Designing a minibinder for a Dysidea avara lectin-like protein

The target is the 32 kDa beta-galactoside-binding lectin-like protein of Dysidea avara, or possibly one domain of it.

Target sequence: MNETQRRTLIYELQMENSISFTNFQTGRGIEAAYTNPKEGRVKIDLYNDKGDIILHFNPRFDEREVVISSQIDGKWPYQRGEKPQRVDGYNFKGREDVTVTFIAKDDYIQILLDGKQFHDYKSGLRISSITTAKFDWSMGSGHGTPAVLKYLAVKFNLAE

Starting binder: LSLEKLDKIFKAVNLTEVSNFRKSRDGDYIKIEFEAKNKDGKTVRGVLFYRPETNDVWLFILR

Modelled complex:
């Protein structure tokens, strides 16, 4: 998202932490912009209408790595005999702004970090079934500088 | 950007009873502010940016 859109949202400063939509067809996007916490874990979850998490985007400040996975029928990858994807290159500096963009492709989700290619998430799951995006932060002890959501936006393209 | 296309966008993000439209220009974008009901029946504010050159739309839901 460009500087003008960001500037408008800063003036309003009242964002919802989730957004719903009818589907996540190819070419649609979700963008979350936030200020990093100093500790804990950020999560951006893309759900289908059955409550499965098709994409769990989980920057872990305690591990200094992003974990990307799915939760299906309440089960995480290791409960299904699988491994989550672990991706390096996330900016773990506390209180710094981060923008994460998810773009629907035919059979994968492209993830951009600050507008640049970060990771292509291939899961074998139906991407178009995603109907909700949600932002959250957690810290086990309940203390520390939290993540602060700046905006959560949906992208469409109206072209034929 | 027609009212028909706007209606399709609002339906695509589960927004109903859309009202209080304010249209303006913000650089290369057409900015549309509005009020609506979300899926849970709660009144929310929204902002939509449309770029005619690319047909891209960015939609933001606010409290």
């Amino acid at each position: 998202m460009n500087e003008t859109q960001r500037r408008t949202l800063i003036y309003e400063l009242q964002m919802e932490n989730s957004i719903s939509f009818t589907n996540f067809q190819t070419g649609r996007g979700i963008e979350a912009a936030y200020t990093n916490p100093k500790e804990g874990r950020v999560k951006i979850d893309l759900y289908n209408d059955k409550g499965d998490i098709i994409l769990h985007f989980n920057p872990r400040f305690d591990e200094r790595e992003v974990v990307i996975s799915s939760q299906i029928d309440g089960k995480w990858p290791y409960q299904r005999g699988e491994k989550p994807q672990r991706v390096d290159g996330y900016n773990f500096k506390g209180r710094e702004d981060v923008t994460v963009t998810f773009i629907a492709k035919d059979d994968y989700i492209q993830i951009l970090l600050d507008g640049k290619q970060f990771h292509d998430y291939k899961s074998g799951l139906r991407i178009s079934s995603i109907t909700t995006a949600k932002f959250d932060w957690s810290m086990g002890s309940g203390h520390g500088t939290p993540a602060v959501l700046k905006y959560l936006a949906v992208k469409f393209n109206l072209a034929e | 950007l027609s009212l028909e296309k706007l209606d399709k966008i609002f339906k695509a993000v589960n927004l109903t009873e859309v009202s209080n439209f304010r249209k303006s220009r913000d650089g290369d974008y057409i900015k549309i502010e509005f009020e609506a009901k979300n899926k849970d029946g709660k009144t929310v504010r929204g902002v939509l940016f449309y770029r005619p050159e690319t047909n891209d739309v960015w939609l933001f839901i606010l409290r």

Every structure and binding outcome here is a computed prediction, and none has been measured.

Do D26N and V47I weaken the starting design's binding? No, they are predicted to strengthen it, and this mutant becomes the incumbent, the best design so far. In the binder's first strand, Asn26 gives up the aspartate's glancing touch on target Thr8. In the third, the longer Ile47 just reaches target Ile10. Binder Lys5 and Lys8 also settle against target Leu158, but these contacts don't show which mutation helps.

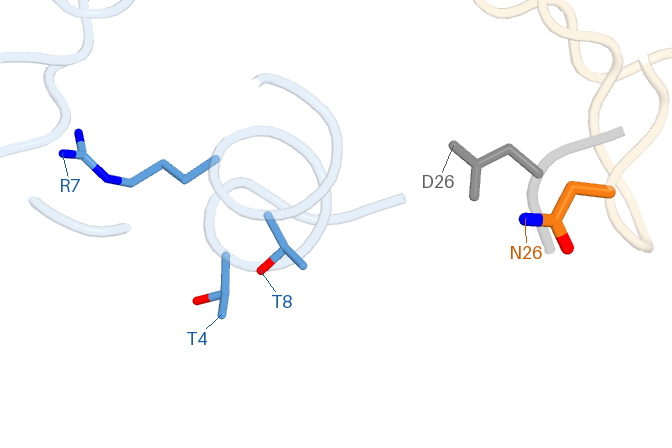
D26N near target Thr4, Arg7 and Thr8, with the old side chain gray, the new one orange and target residues blue. Only one of the repeated predictions is pictured each time, with dashes for its possible hydrogen bonds; only those that persist from model to model count as bonds in the text.

Adding K5N and V13Y to the binder's first helix would impair recognition of the target. True? True, according to the prediction. Asn5 hardly reaches target Leu158, where lysine packed. Val13 rested on target Val154, and tyrosine adds Phe21 and Phe156, but binder Ala12 loses its packing on Phe156. The large ring may crowd this patch.

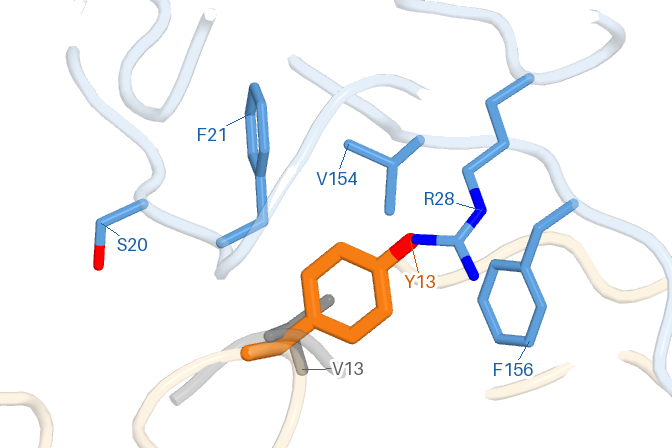
V13Y beside target Phe21, Val154 and Phe156.

If the incumbent acquires K5Q alone, which way does binding move? Probably nowhere. Glutamine also lets go of most of the contact with target Leu158, and binder Lys8 loses its hydrogen bond there. These contacts seem dispensable, which casts suspicion on Tyr13 in the previous mutant.

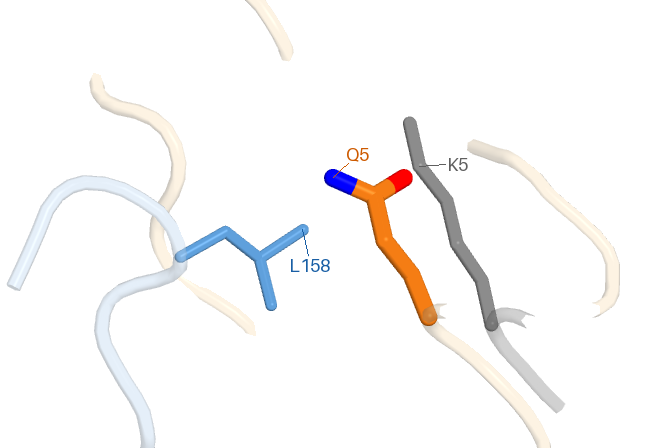
K5Q beside target Leu158.

Would R63Q, at the binder's tail, make it bind any differently? No, the prediction is essentially unchanged. Glutamine keeps the packing and backbone hydrogen bond with target Gln14 and also rests on Glu16, so arginine's charge appears unnecessary.

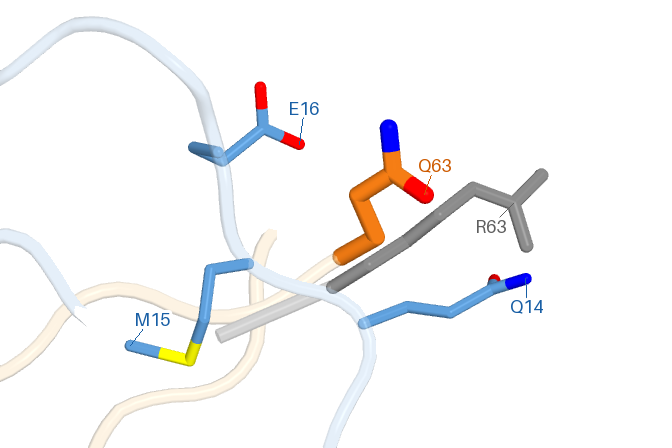
R63Q beside target Gln14, Met15 and Glu16.

Does R45H, in the third strand, weaken binding? No, predicted binding improves, and the mutation is carried forward. Neither residue holds a steady contact with the target. Binder Val13 and Leu59 now pack on target Phe156 while other contacts fade, so any benefit seems indirect.

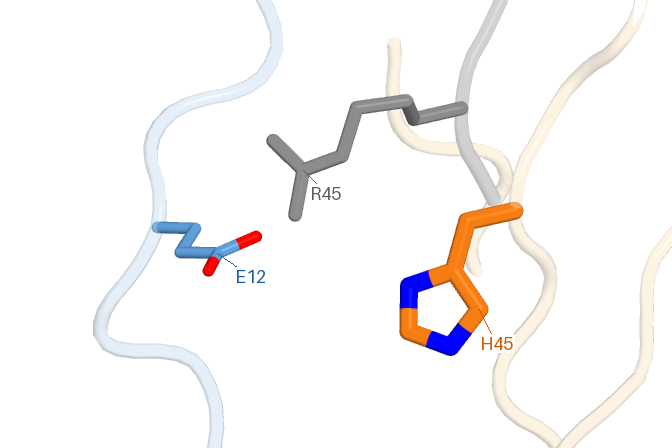
R45H near target Glu12.

L59W with F60L, in the fourth strand, would impair recognition. True? True, and the predicted loss is large. Trp59 keeps the backbone hydrogen bond to target Val154 but packs on Ile19 and Val154 instead of Phe156. Leu60 retains most of the phenylalanine's partners, though not target Arg6. Binder Asp56 loses its salt bridge to target Lys155, so perhaps the bulky tryptophan disturbs the strand.

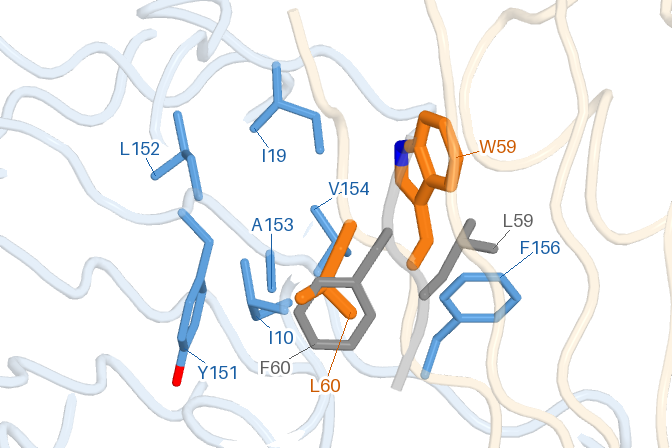
L59W and F60L among target Ile19, Tyr151, Ala153 and Val154.

Suppose the first helix acquires I9F: where does binding go? Most likely it stays flat. The ring packs on target Phe156 and Leu158 just as isoleucine did, suggesting that either hydrophobic shape will serve.

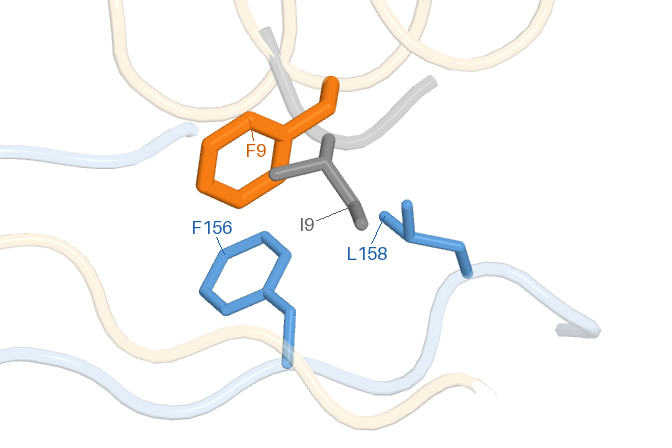
I9F against target Phe156 and Leu158.

Would K11L and W58L leave the binder binding any differently? Yes, more weakly, by prediction. Helix position 11 only grazes target Thr22 either way. In the fourth strand, Trp58 lay across target Arg6, Glu31 and Lys155, and leucine trades Arg6 for Ala153. Losing the broad ring, which suits the long stems of charged side chains, is the likelier cause.

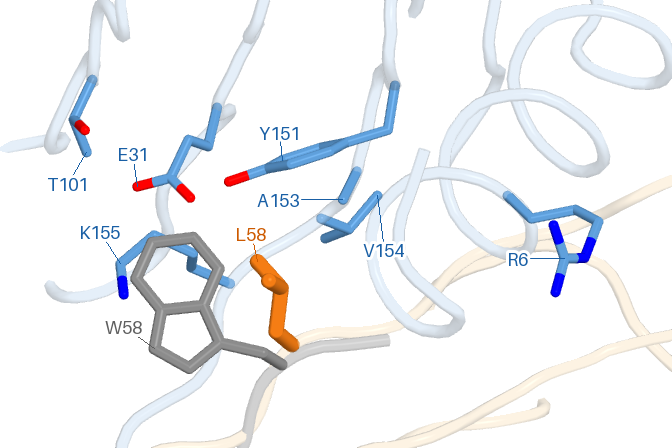
W58L among target Arg6, Glu31, Ala153 and Lys155.

Do F49E and N55A weaken binding? Yes, severely in the prediction. Third-strand Phe49 packed on target Met1, Leu9 and Ile10. Glutamate swaps this for a salt bridge to target Arg7 and a hydrogen bond to Tyr11, while lying near the like-charged Glu3. Fourth-strand Ala55 keeps the backbone bond to target Leu158, so the lost hydrophobic packing probably matters more.

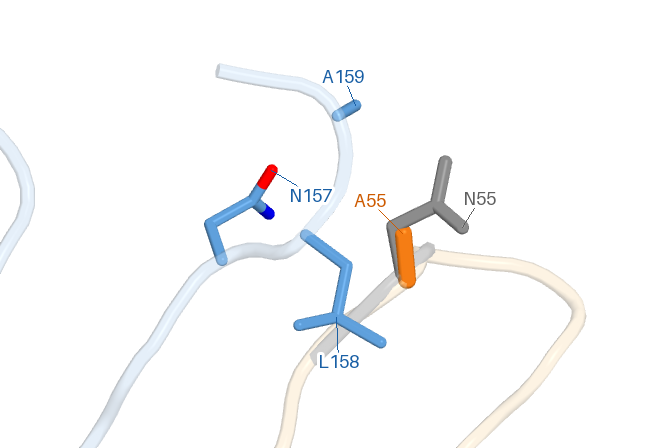
N55A beside target Asn157, Leu158 and Ala159.

V44K with F60I would impair recognition. True? Not true: recognition is expected to improve, and this mutant becomes the incumbent. Third-strand Val44 had no steady partner, whereas lysine forms a salt bridge with target Glu16. Ile60 stays on target Tyr151 and Ala153 and exchanges Arg6 and Ile10 for Met15. Nearby, binder Trp58 gains a hydrogen bond to target Glu31.

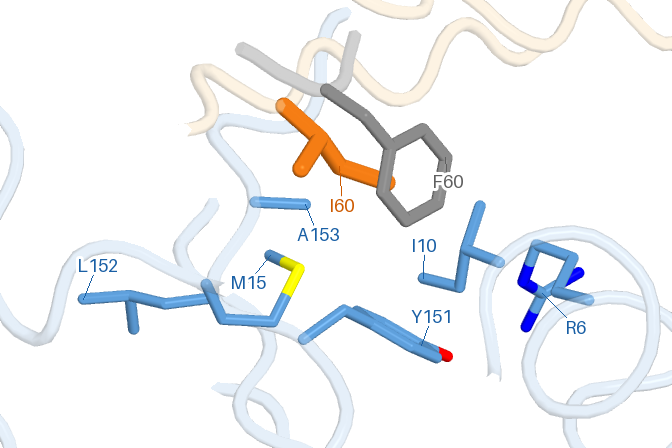
F60I among target Ile10, Met15, Tyr151 and Ala153.

If this incumbent acquires I9M and I60E, which way does binding move? Steeply downward, most likely. Met9 keeps the helix on target Phe156 and adds Leu158. Glu60 loses target Met15 and puts a charge against Tyr151 and Ala153. Stripping water from a carboxylate on this largely nonpolar surface is the plausible cost.

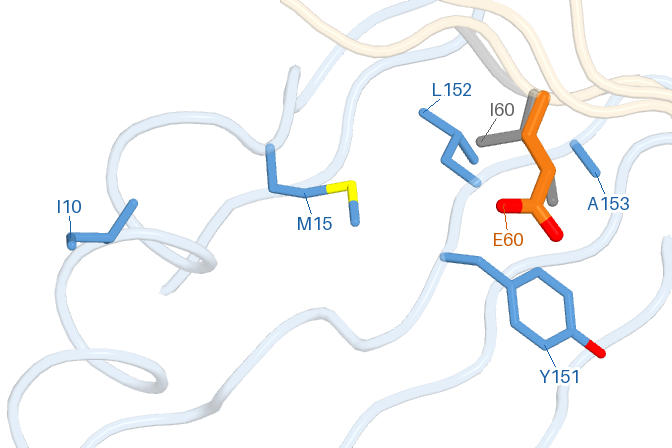
I60E among target Met15, Tyr151 and Ala153.

Would N26K and I61A change how the binder binds? Yes, it is predicted to bind far more weakly. Position 26 has no steady contact before or after. Fourth-strand Ala61 still touches target Ile19, as isoleucine did, and even gains a backbone bond to Leu152. Yet binder Val57 and Trp58 lose contacts, hinting that the strand shifts when a small side chain leaves space unfilled.

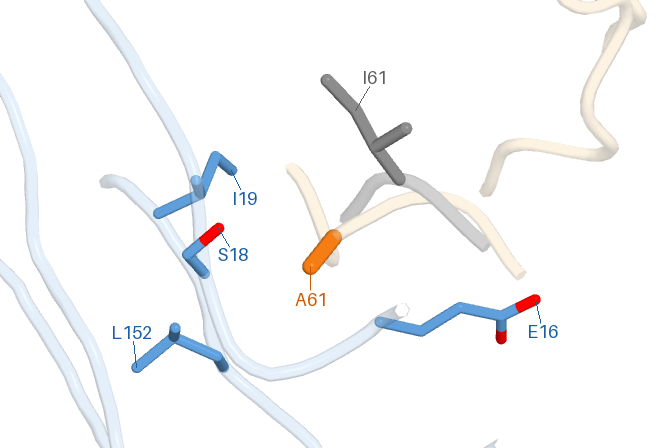
I61A beside target Ile19 and Leu152.

Do Y50F and R63Y weaken binding? Yes, the modelled drop is large. Third-strand Phe50 packs on target Leu158 as tyrosine did, only without the hydroxyl. Tyr63 still rests on target Gln14 and Glu16 but loses the backbone bond to Gln14 that both arginine and glutamine made. That anchor may matter, though neither mutation is tested alone.

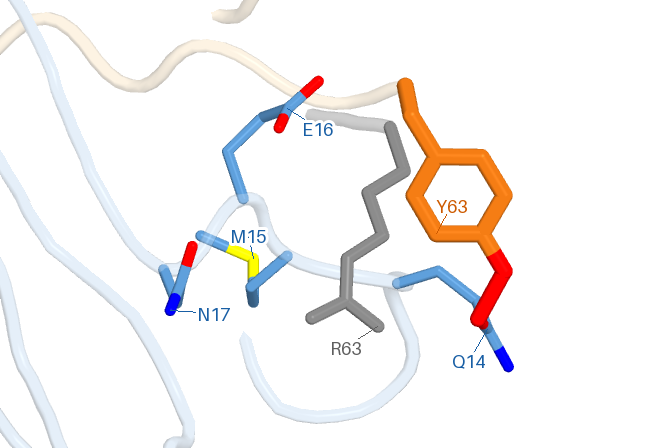
R63Y beside target Gln14, Met15 and Glu16.

I9V with L59P would impair recognition. True? True, with a heavy predicted penalty. Val9 stays on target Phe156. Pro59 retains a backbone bond to target Val154 and packs on Val154 and Phe156, but binder Asn55 loses its packing on target Leu158 and Ala159. Proline lacks an amide hydrogen and fits strands poorly, so it may distort the pairing.

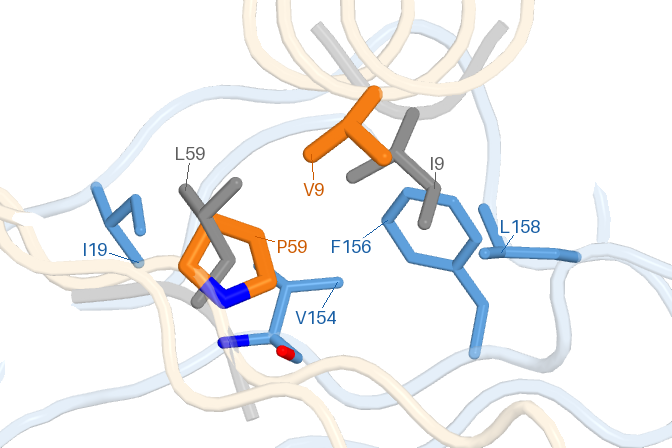
L59P and I9V near target Val154, Phe156 and Leu158.

Where does binding go if the fourth strand acquires L59E and L62V? Far downward, by prediction. Leu59 bonded to the backbone of target Val154 and Leu62 packed on Met15, but the mutant has no reliable bound arrangement from which to read contacts. A charge at 59, beside hydrophobic target residues, is a reasonable suspect.

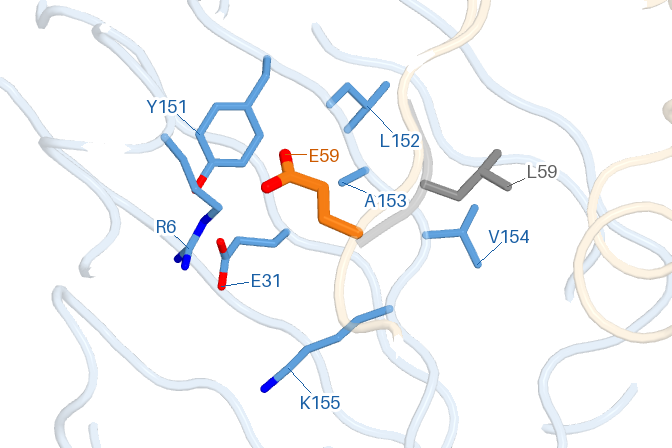
L59E, laid onto the earlier design's pose, near target Ala153, Val154 and Lys155.

Would V57A and L62F, in the same strand, make a difference? Essentially none is predicted. Ala57 keeps its backbone bond to target Phe156 but no longer packs on it. Phe62 spreads from target Met15 onto Ile10, Leu13 and Gln14. A gain may offset a loss, or both may be harmless.

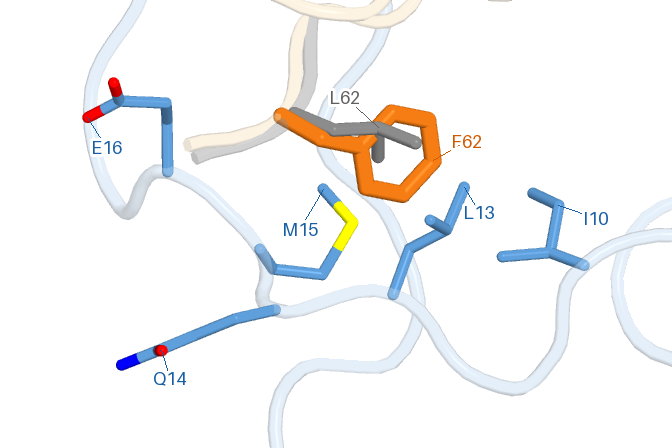
L62F among target Ile10, Leu13, Gln14 and Met15.

Does I60F, restoring the original residue, weaken binding? Yes, in the prediction it does. The ring keeps target Met15, Tyr151 and Ala153 and adds Ile10, so wider contact is no guarantee of a better fit. This isolates a benefit of isoleucine, perhaps because its branched shape favors a strand.

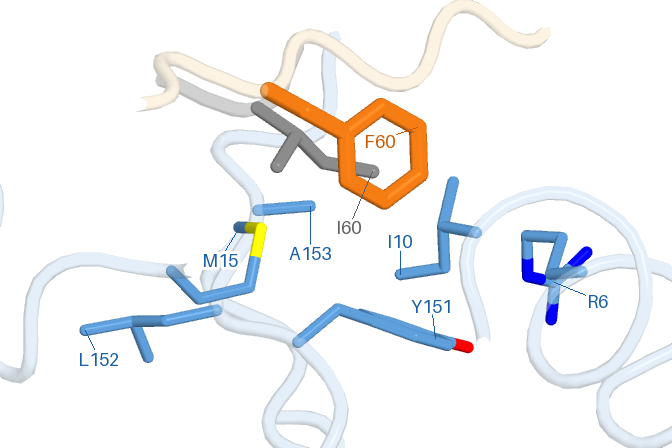
I60F among target Ile10, Met15, Tyr151 and Ala153.

N26S with Y29E would impair recognition. True? Not true: predicted recognition holds steady. Neither position had a steady contact in the incumbent. Ser26 now hydrogen-bonds to target Gln5, and second-strand Glu29 packs on Asn2 and forms a salt bridge with Arg6. Such peripheral polar contacts may barely repay the water they displace.

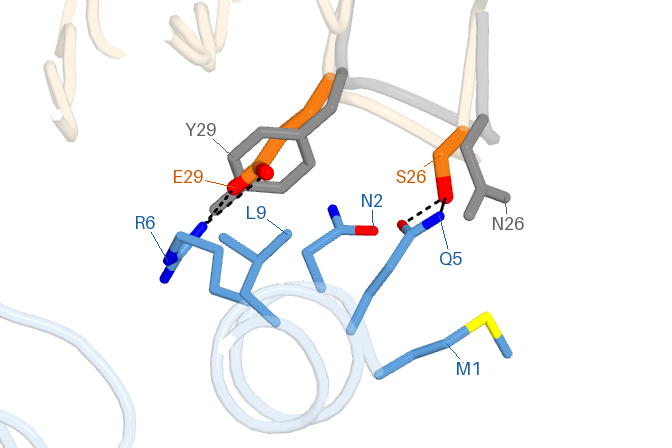
Y29E and N26S near target Asn2, Gln5 and Arg6.

The best design overall therefore carries D26N, V44K, R45H, V47I and F60I. It is predicted to bind far better than the start, with a confidently modelled interface.

Final binder: LSLEKLDKIFKAVNLTEVSNFRKSRNGDYIKIEFEAKNKDGKTKHGILFYRPETNDVWLIILR

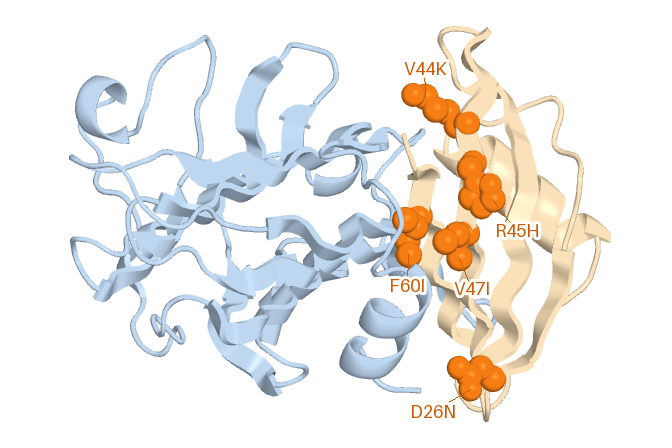
The final complex, with the target pale blue, the binder pale orange and side chains that differ from the start as orange spheres.

The predictions favor a binder whose fourth strand pairs with the target's backbone, with binder positions 55, 57 and 59 bonded to target Leu158, Phe156 and Val154, and tail position 63 to Gln14. Along that strand they favor Asp56 by target Lys155, a broad Trp58 over Glu31, leucine at 59, isoleucine at 60 and 61, and leucine or phenylalanine at 62 against Met15.

Around this core, the favored designs cover target Phe156 with a hydrophobic residue at binder position 9 and a compact valine at 13, keep Phe49 and Tyr50, and offer Lys44 to target Glu16. They avoid tryptophan, proline or glutamate at 59, glutamate at 49 or 60, alanine at 61 and tyrosine at 13 or 63, although each of those warnings comes from a paired mutation.